Engineer: The target is a GIY-YIG domain-containing protein from Hyphomonas, possibly just one domain of it. Its site spans loops and helices bearing arginines, lysines, histidines, a proline and a tryptophan.

Target sequence: MKGTTAFEAARGILDAAALEGHWVIPGALGGLEGKKGAYVLLVLLDKALPVGAGRQKTGHLSPGMYAYAGSAYGPGGLAARIRRHFRADKKVHWHIDRLTLEASGLAAFIVEHGDECQLARTLLETGCAEVALEGFGSTDCLTCSSHLMTIA

Starting minibinder: QSYMDEIEEFLDKGPSLEEMEEFAKKYGGKNEKKVLKLLKKADEIIKKAEKRKNGGFMTKREYDSYYYILEEIDKLIKQ

Predicted starting complex, target first:
């Protein structure tokens, strides 16, 4: 019940934000082929996850629901990007892979032609999301301090 | 119909040259040699990233090149 309730709450928050898009889950990735855009990835963590590498100092993510704003406008598009996020067996190529490999649950809200920074701002402006790690995934954004958030 | 997920999963396992040759033979058809060449290029990107001390992360350019290569392989094995 914990995972289901957390996803229902997070879905309610995004749906209430009046974003035009659709949800996909592992095993049900319809509607992604040939499409480009942005997304909000939901990652449920059942255990604390140590984070930090290289020059960044360490921290940890508490158990809970996380939202990650991302985009896929390059080769592979949304289909390749979301399929990778949902794959349980992969080498770490990105910071977010550390989270998705440890997730107890995953879902994504797809916004074709969407803007990653706008999605992050929209989530923060709801008052139901808080920055989880400063500077995570937001290097190219002038207004967001992070694209990884906790979501209640 | 896309085989991108299967191609990526294969590459993430760190295939040997022999395993890449077998993949290209099994799925490449008339494009066997092209598929093998592309698999080797994709594998080089992964291995270059793995040697970095930044946690093994691909650069944005490498990421785009990697998925471009996977798209090309997908097109070739569909023929």
């Amino acid at each position: 019940m914990k995972g289901t309730t957390a996803f229902e709450a997070a879905r309610g928050i995004l749906d209430a934000a009046a974003l035009e898009g659709h949800w996909v889950i592992p095993g049900a990735l319809g509607g992604l082929e040939g499409k480009k855009g942005a997304y909000v990835l939901l990652v449920l963590l059942d255990k604390a996850l140590p984070v930090g590498a290289g020059r960044q100092k360490t921290g940890h993510l508490s158990p809970g629901m996380y939202a990650y704003a991302g985009s896929a406008y390059g080769p592979g598009g949304l289909a390749a990007r979301i399929r990778r996020h949902f794959r349980a067996d992969k080498k770490v190529h990105w910071h977010i892979d550390r989270l998705t490999l440890e997730a107890s649950g995953l879902a994504a809200f797809i916004v074709e032609h969407g803007d990653e920074c706008q999605l992050a701002r929209t989530l923060l402006e709801t008052g139901c999301a808080e920055v989880a790690l400063e500077g995570f995934g937001s290097t190219d954004c002038l207004t967001c301090s992070s694209h990884l958030m906790t979501i209640a | 119909q896309s085989y991108m997920d299967e191609i990526e999963e294969f590459l993430d396992k760190g295939p040997s040259l022999e395993e890449m040759e077998e993949f290209a033979k099994k799925y490449g058809g008339k494009n066997e040699k092209k598929v093998l060449k592309l698999l080797k290029k994709a594998d080089e990107i992964i291995k270059k990233a793995e040697k970095r001390k930044n946690g093994g992360f691909m650069t944005k350019r490498e990421y785009d090149s990697y998925y471009y290569i996977l798209e090309e392989i997908d097109k070739l094995i569909k023929q």

Analyst: All structures and binding changes here come from computational prediction, not laboratory measurement. Each variant is compared with the parent sequence, the best design up to that point.

Engineer: What does D12→I do in the binder's first helix?

Analyst: Predicted affinity is far lower. D12 forms salt bridges with target R84 and R87 and hydrogen bonds to H93 and the K91 backbone. Isoleucine's side chain can do neither, which probably explains why no reliable binding mode emerges.

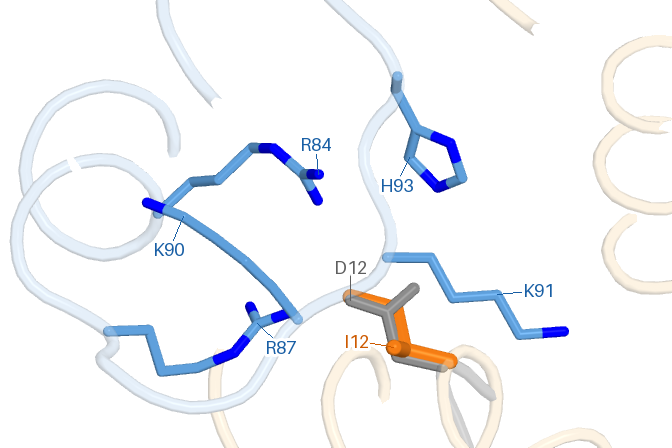
D12→I overlaid on the parent pose, with the old side chain gray, the new orange, and target R84, R87, K91 and H93 blue. In every panel, a dashed line is a polar contact in that particular model; the text goes by what most predictions agree on, which may be fewer bonds.

Engineer: And S2→R + E50→R + D64→T?

Analyst: It ranks far worse, with uncertain placement. Binder E50 pairs with target K91, so arginine there may be repelled. However, S2 at the fringe and D64 against target P75 also change, so the blame is unresolved.

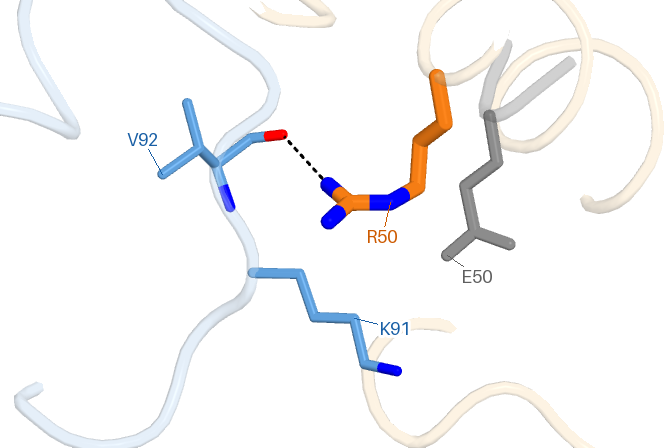
E50→R beside target K91 and V92.

Engineer: What about M4→R + E50→L + Y63→G?

Analyst: Predicted binding is greatly reduced, and the complex is unreliable. Peripheral M4 turns positive, E50 loses its charge, and glycine removes the Y63 side chain that meets target R81 and W94. Any could contribute.

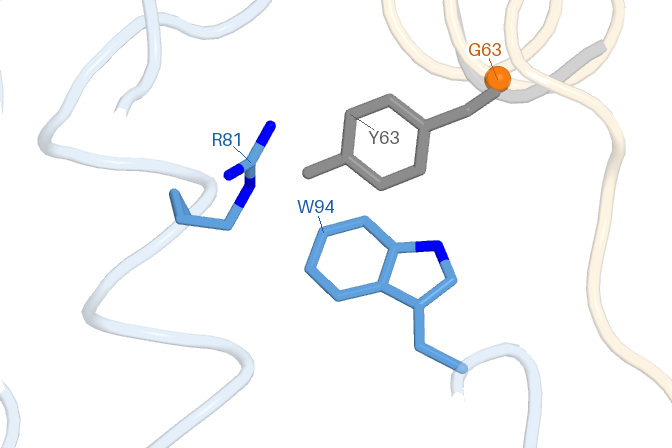
Y63→G overlaid on the parent pose, near target R81 and W94.

Engineer: How does E8→L fare?

Analyst: It is predicted to be strongly deleterious. From helix 1, E8 forms salt bridges with target R84 and R87. Leucine yields no dependable pose, suggesting these arginines need an acidic partner here.

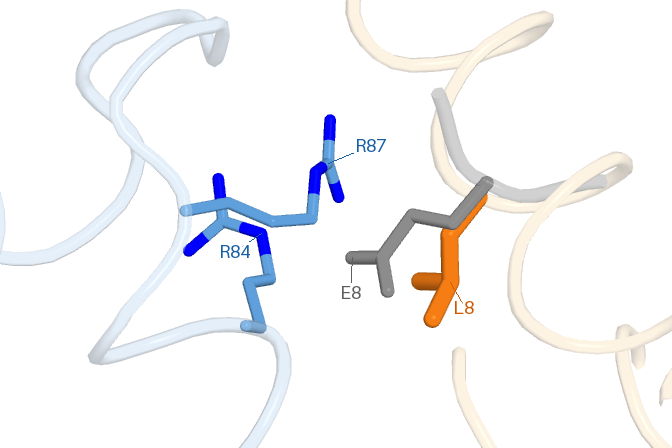
E8→L with target R84 and R87.

Engineer: M58→Y + Y63→D?

Analyst: This pair ranks far worse and cannot be placed confidently. Binder loop residue M58 rests against target H93, with a hydrogen bond between their backbones. Tyrosine might crowd that fit, or D63 might fall short of target R81 and W94.

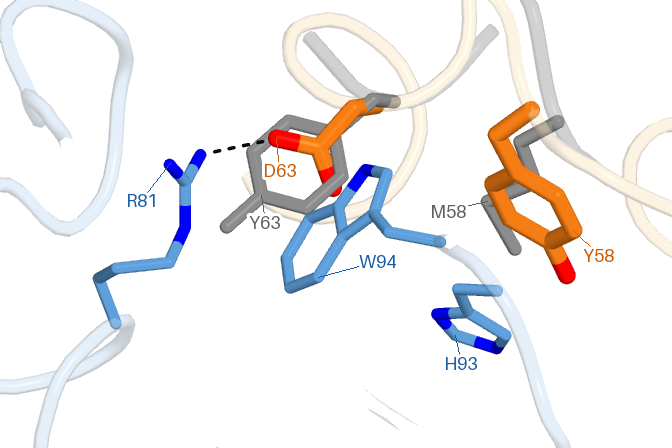
Y63→D and M58→Y near target R81, H93 and W94.

Engineer: What happens with M4→W + D12→L + G55→D?

Analyst: Predicted affinity is much lower, with no trustworthy arrangement. Binder M4 and G55 only graze the target. Losing D12's polar network again is a plausible cause, though not isolated here.

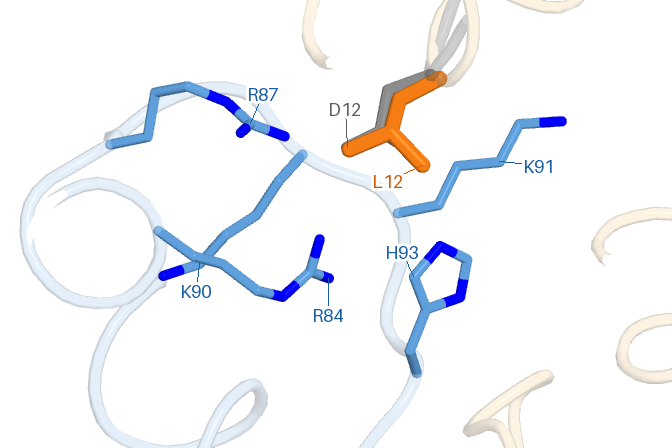
D12→L overlaid on the parent pose, among target R84, R87, K91 and H93.

Engineer: And D64→S + Y67→Q, in helix 4?

Analyst: Predicted binding is reduced, and the pose is doubtful. Both original residues lie against target P75, and Y67 also meets A80. Aromatic rings suit proline surfaces, so losing the tyrosine may matter.

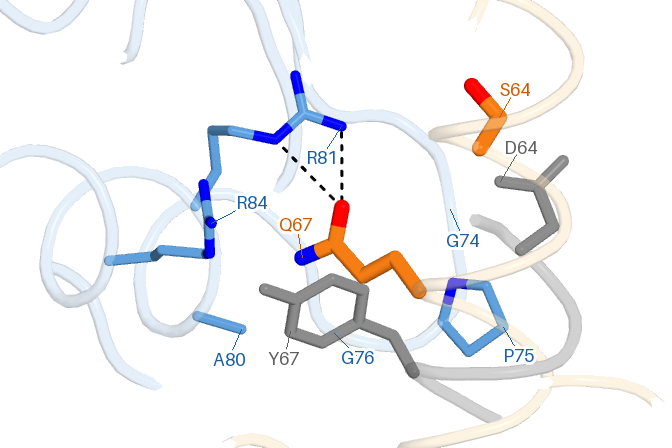
Y67→Q and D64→S around target P75 and A80.

Engineer: How about Y63→E + Y68→A?

Analyst: Predicted binding is improved, and this becomes the parent sequence. E63 replaces tyrosine's hydrogen bond to target R81 with a salt bridge, and hydrogen bonds to W94 while still resting against it. Binder A68 keeps touching target P75, and binder Y67 now reaches W94. Charge pairing may help, but neither substitution is assessed alone.

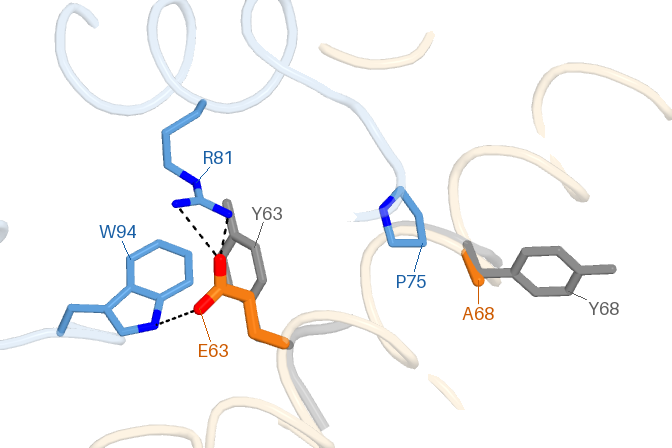
Y63→E and Y68→A with target P75, R81 and W94.

Engineer: E8→R + E50→D + D64→K?

Analyst: These are predicted to weaken binding sharply, leaving no credible pose. Positive charges replace acids facing target R84, R87 and P75, probably a poor match for this basic site. The shorter D50 may also miss target K91.

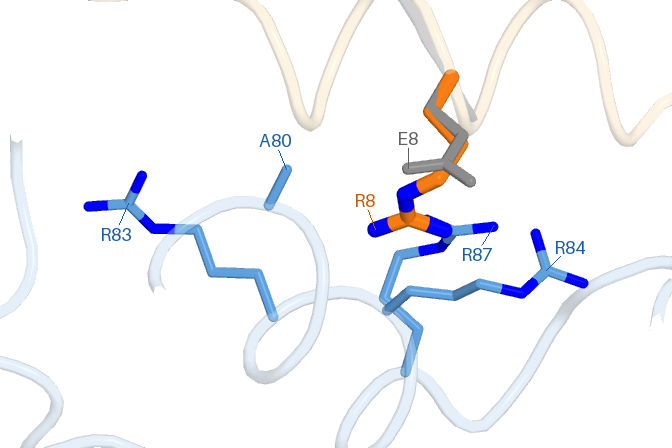
E8→R overlaid on the parent pose, near target R83, R84 and R87.

Engineer: What does D5→E + G56→E do?

Analyst: It ranks worse. Binder E5 still touches target R83 but lacks D5's salt bridge to R87, so retaining charge may not suffice. Loop position 56 stays marginal to the interface.

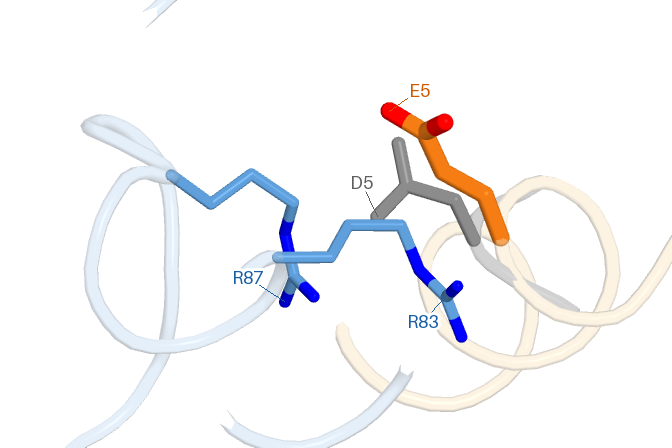
D5→E beside target R83 and R87.

Engineer: And P15→N + V35→I + E71→D?

Analyst: Predicted affinity is lower. In helix 4, E71 touches target P75 and hydrogen bonds to the G76 backbone; aspartate loses both, presumably through shorter reach. Binder positions 15 and 35 make no lasting contact, though they could affect folding.

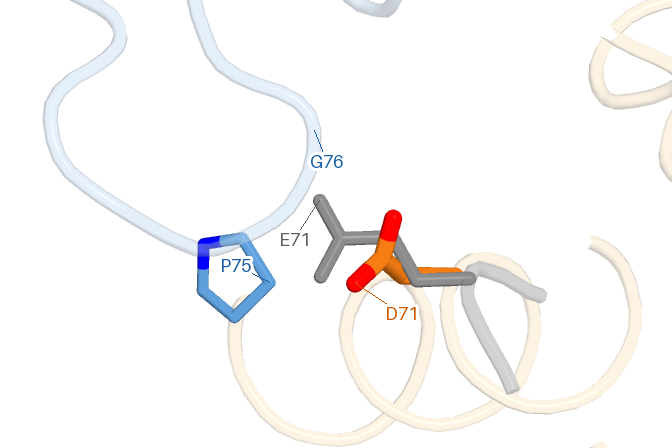
E71→D near target P75 and G76.

Engineer: What about Y66→S?

Analyst: It is predicted to be deleterious, with an uncertain pose. Binder Y66 only brushes target H93, so contacts don't explain this. The ring might support the binder's own structure.

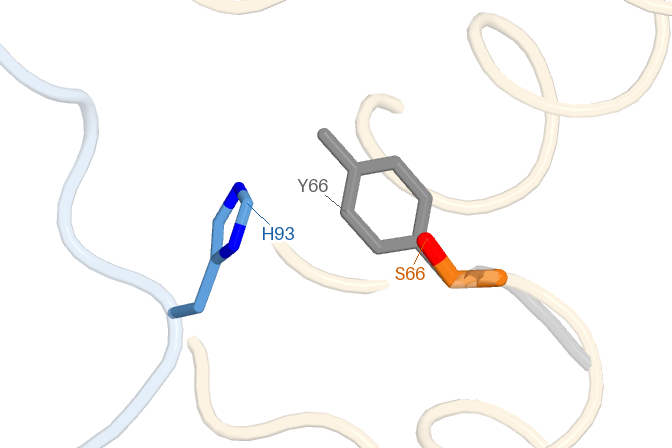
Y66→S overlaid on the parent pose, beside target H93.

Engineer: E9→V + I46→L + D64→N?

Analyst: Predicted affinity is higher, and all three carry forward. V9 settles against target R87, which E9 hardly reaches. L46 and N64 preserve contact with target H93 and P75, respectively, and binder M58 gains contact with target W94. Closer packing may explain it, without singling out one substitution.

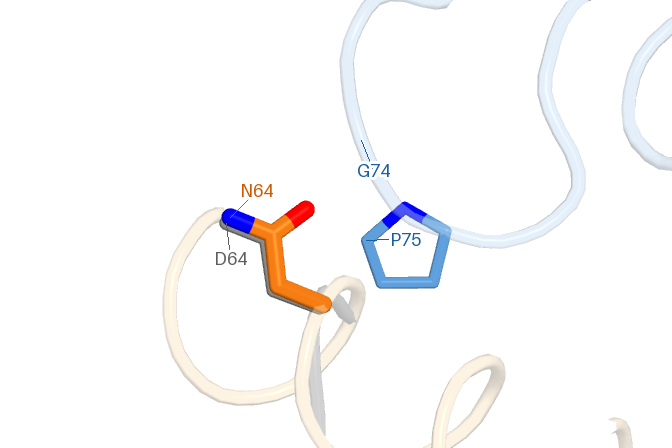
D64→N beside target G74 and P75.

Engineer: How does E8→D + Y67→M + E71→I compare?

Analyst: It ranks far worse, without a convincing complex. D8 may not reach the target arginines, M67 lacks the ring covering target P75, A80 and W94, and I71's side chain cannot hydrogen bond to target G76. Their effects can't be separated.

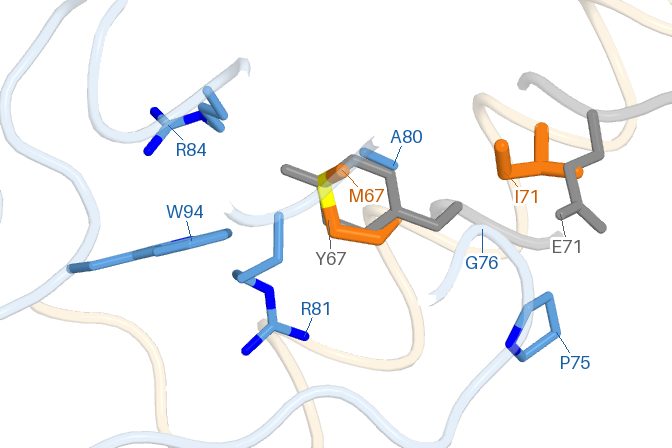
Y67→M and E71→I near target P75, G76, A80 and W94.

Engineer: And A49→I, in helix 3?

Analyst: It is predicted to strengthen binding greatly and joins the parent sequence. Alanine makes no persistent contact, whereas isoleucine reaches target H93, probably filling space beside the ring. Binder Y66 and Y67 also gain contact with target W94 and R81, respectively.

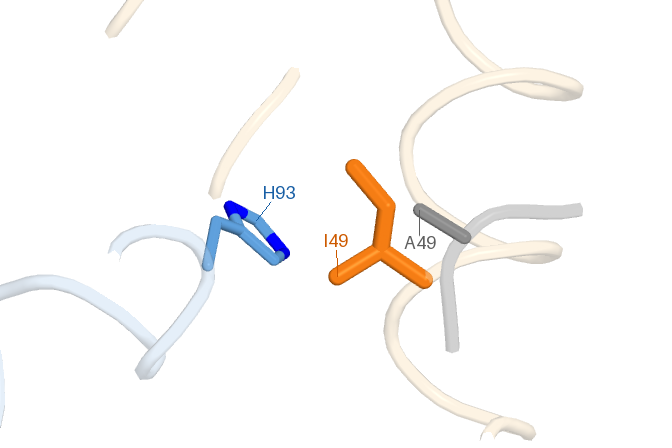
A49→I beside target H93.

Engineer: What does N54→R do?

Analyst: Predicted binding is essentially unchanged, so the parent sequence stays. This binder loop residue skims target A53 and G54 as asparagine and R55 as arginine, apparently too lightly to matter.

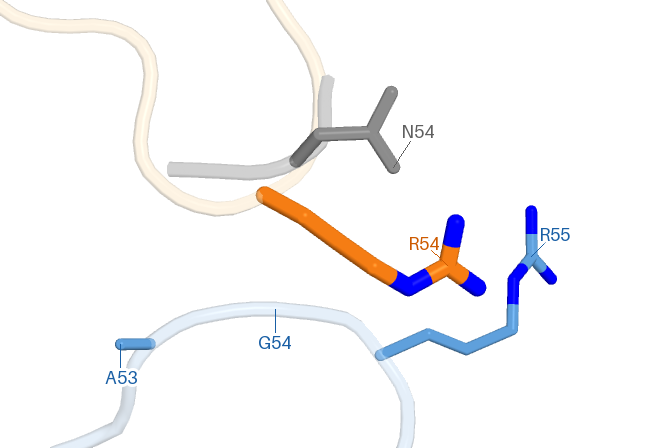
N54→R near target A53, G54 and R55.

Engineer: L46→H + N64→M + Y67→M?

Analyst: Predicted binding is much reduced. H46 touches target K91 and hydrogen bonds to H93, but binder D12 and E50 lose their hydrogen bonds to H93, and I49 its packing there. M64 adds contact with target G74, while M67 keeps only P75, giving up A80, R81 and W94. The losses seem to outweigh the gains, even with a salt bridge from binder E50 to target K91.

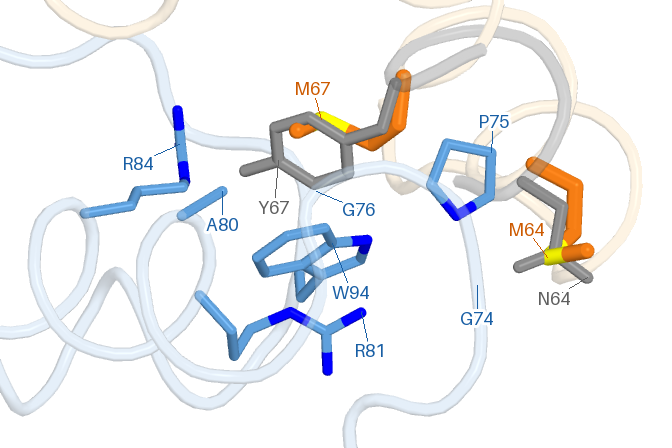
Y67→M and N64→M around target G74, P75, A80, R81 and W94.

Engineer: Which design ranks best overall?

Analyst: The one carrying E9→V + I46→L + A49→I + Y63→E + D64→N + Y68→A. It ranks far better than the start, with a confidently predicted interface.

Its sequence: QSYMDEIEVFLDKGPSLEEMEEFAKKYGGKNEKKVLKLLKKADEILKKIEKRKNGGFMTKREENSYYAILEEIDKLIKQ

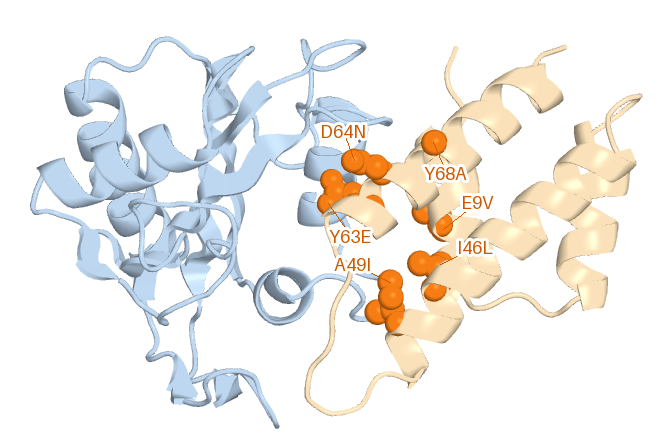
The final complex, with the target pale blue, the binder pale orange and side chains differing from the start as orange spheres.

Engineer: What does this target want from a binder?

Analyst: The predictions favor acids facing its arginines: binder D5, E8 and D12 at the R84 and R87 patch, and E63 at R81. Around target H93 and W94, they favor hydrophobic packing from binder L46, I49, F57 and M58, with the clearest evidence for I49, alongside E50's hydrogen bond. In helix 4, they favor aromatic Y66 and Y67, and a glutamate at 71 long enough to reach the target backbone.

They argue against hydrophobic replacements at binder positions 8 and 12 and serine at 66. Less certainly, since these come in combinations, they disfavor positive charges facing the basic patch, altered lengths of the contacting acids, and removal of the Y67 ring.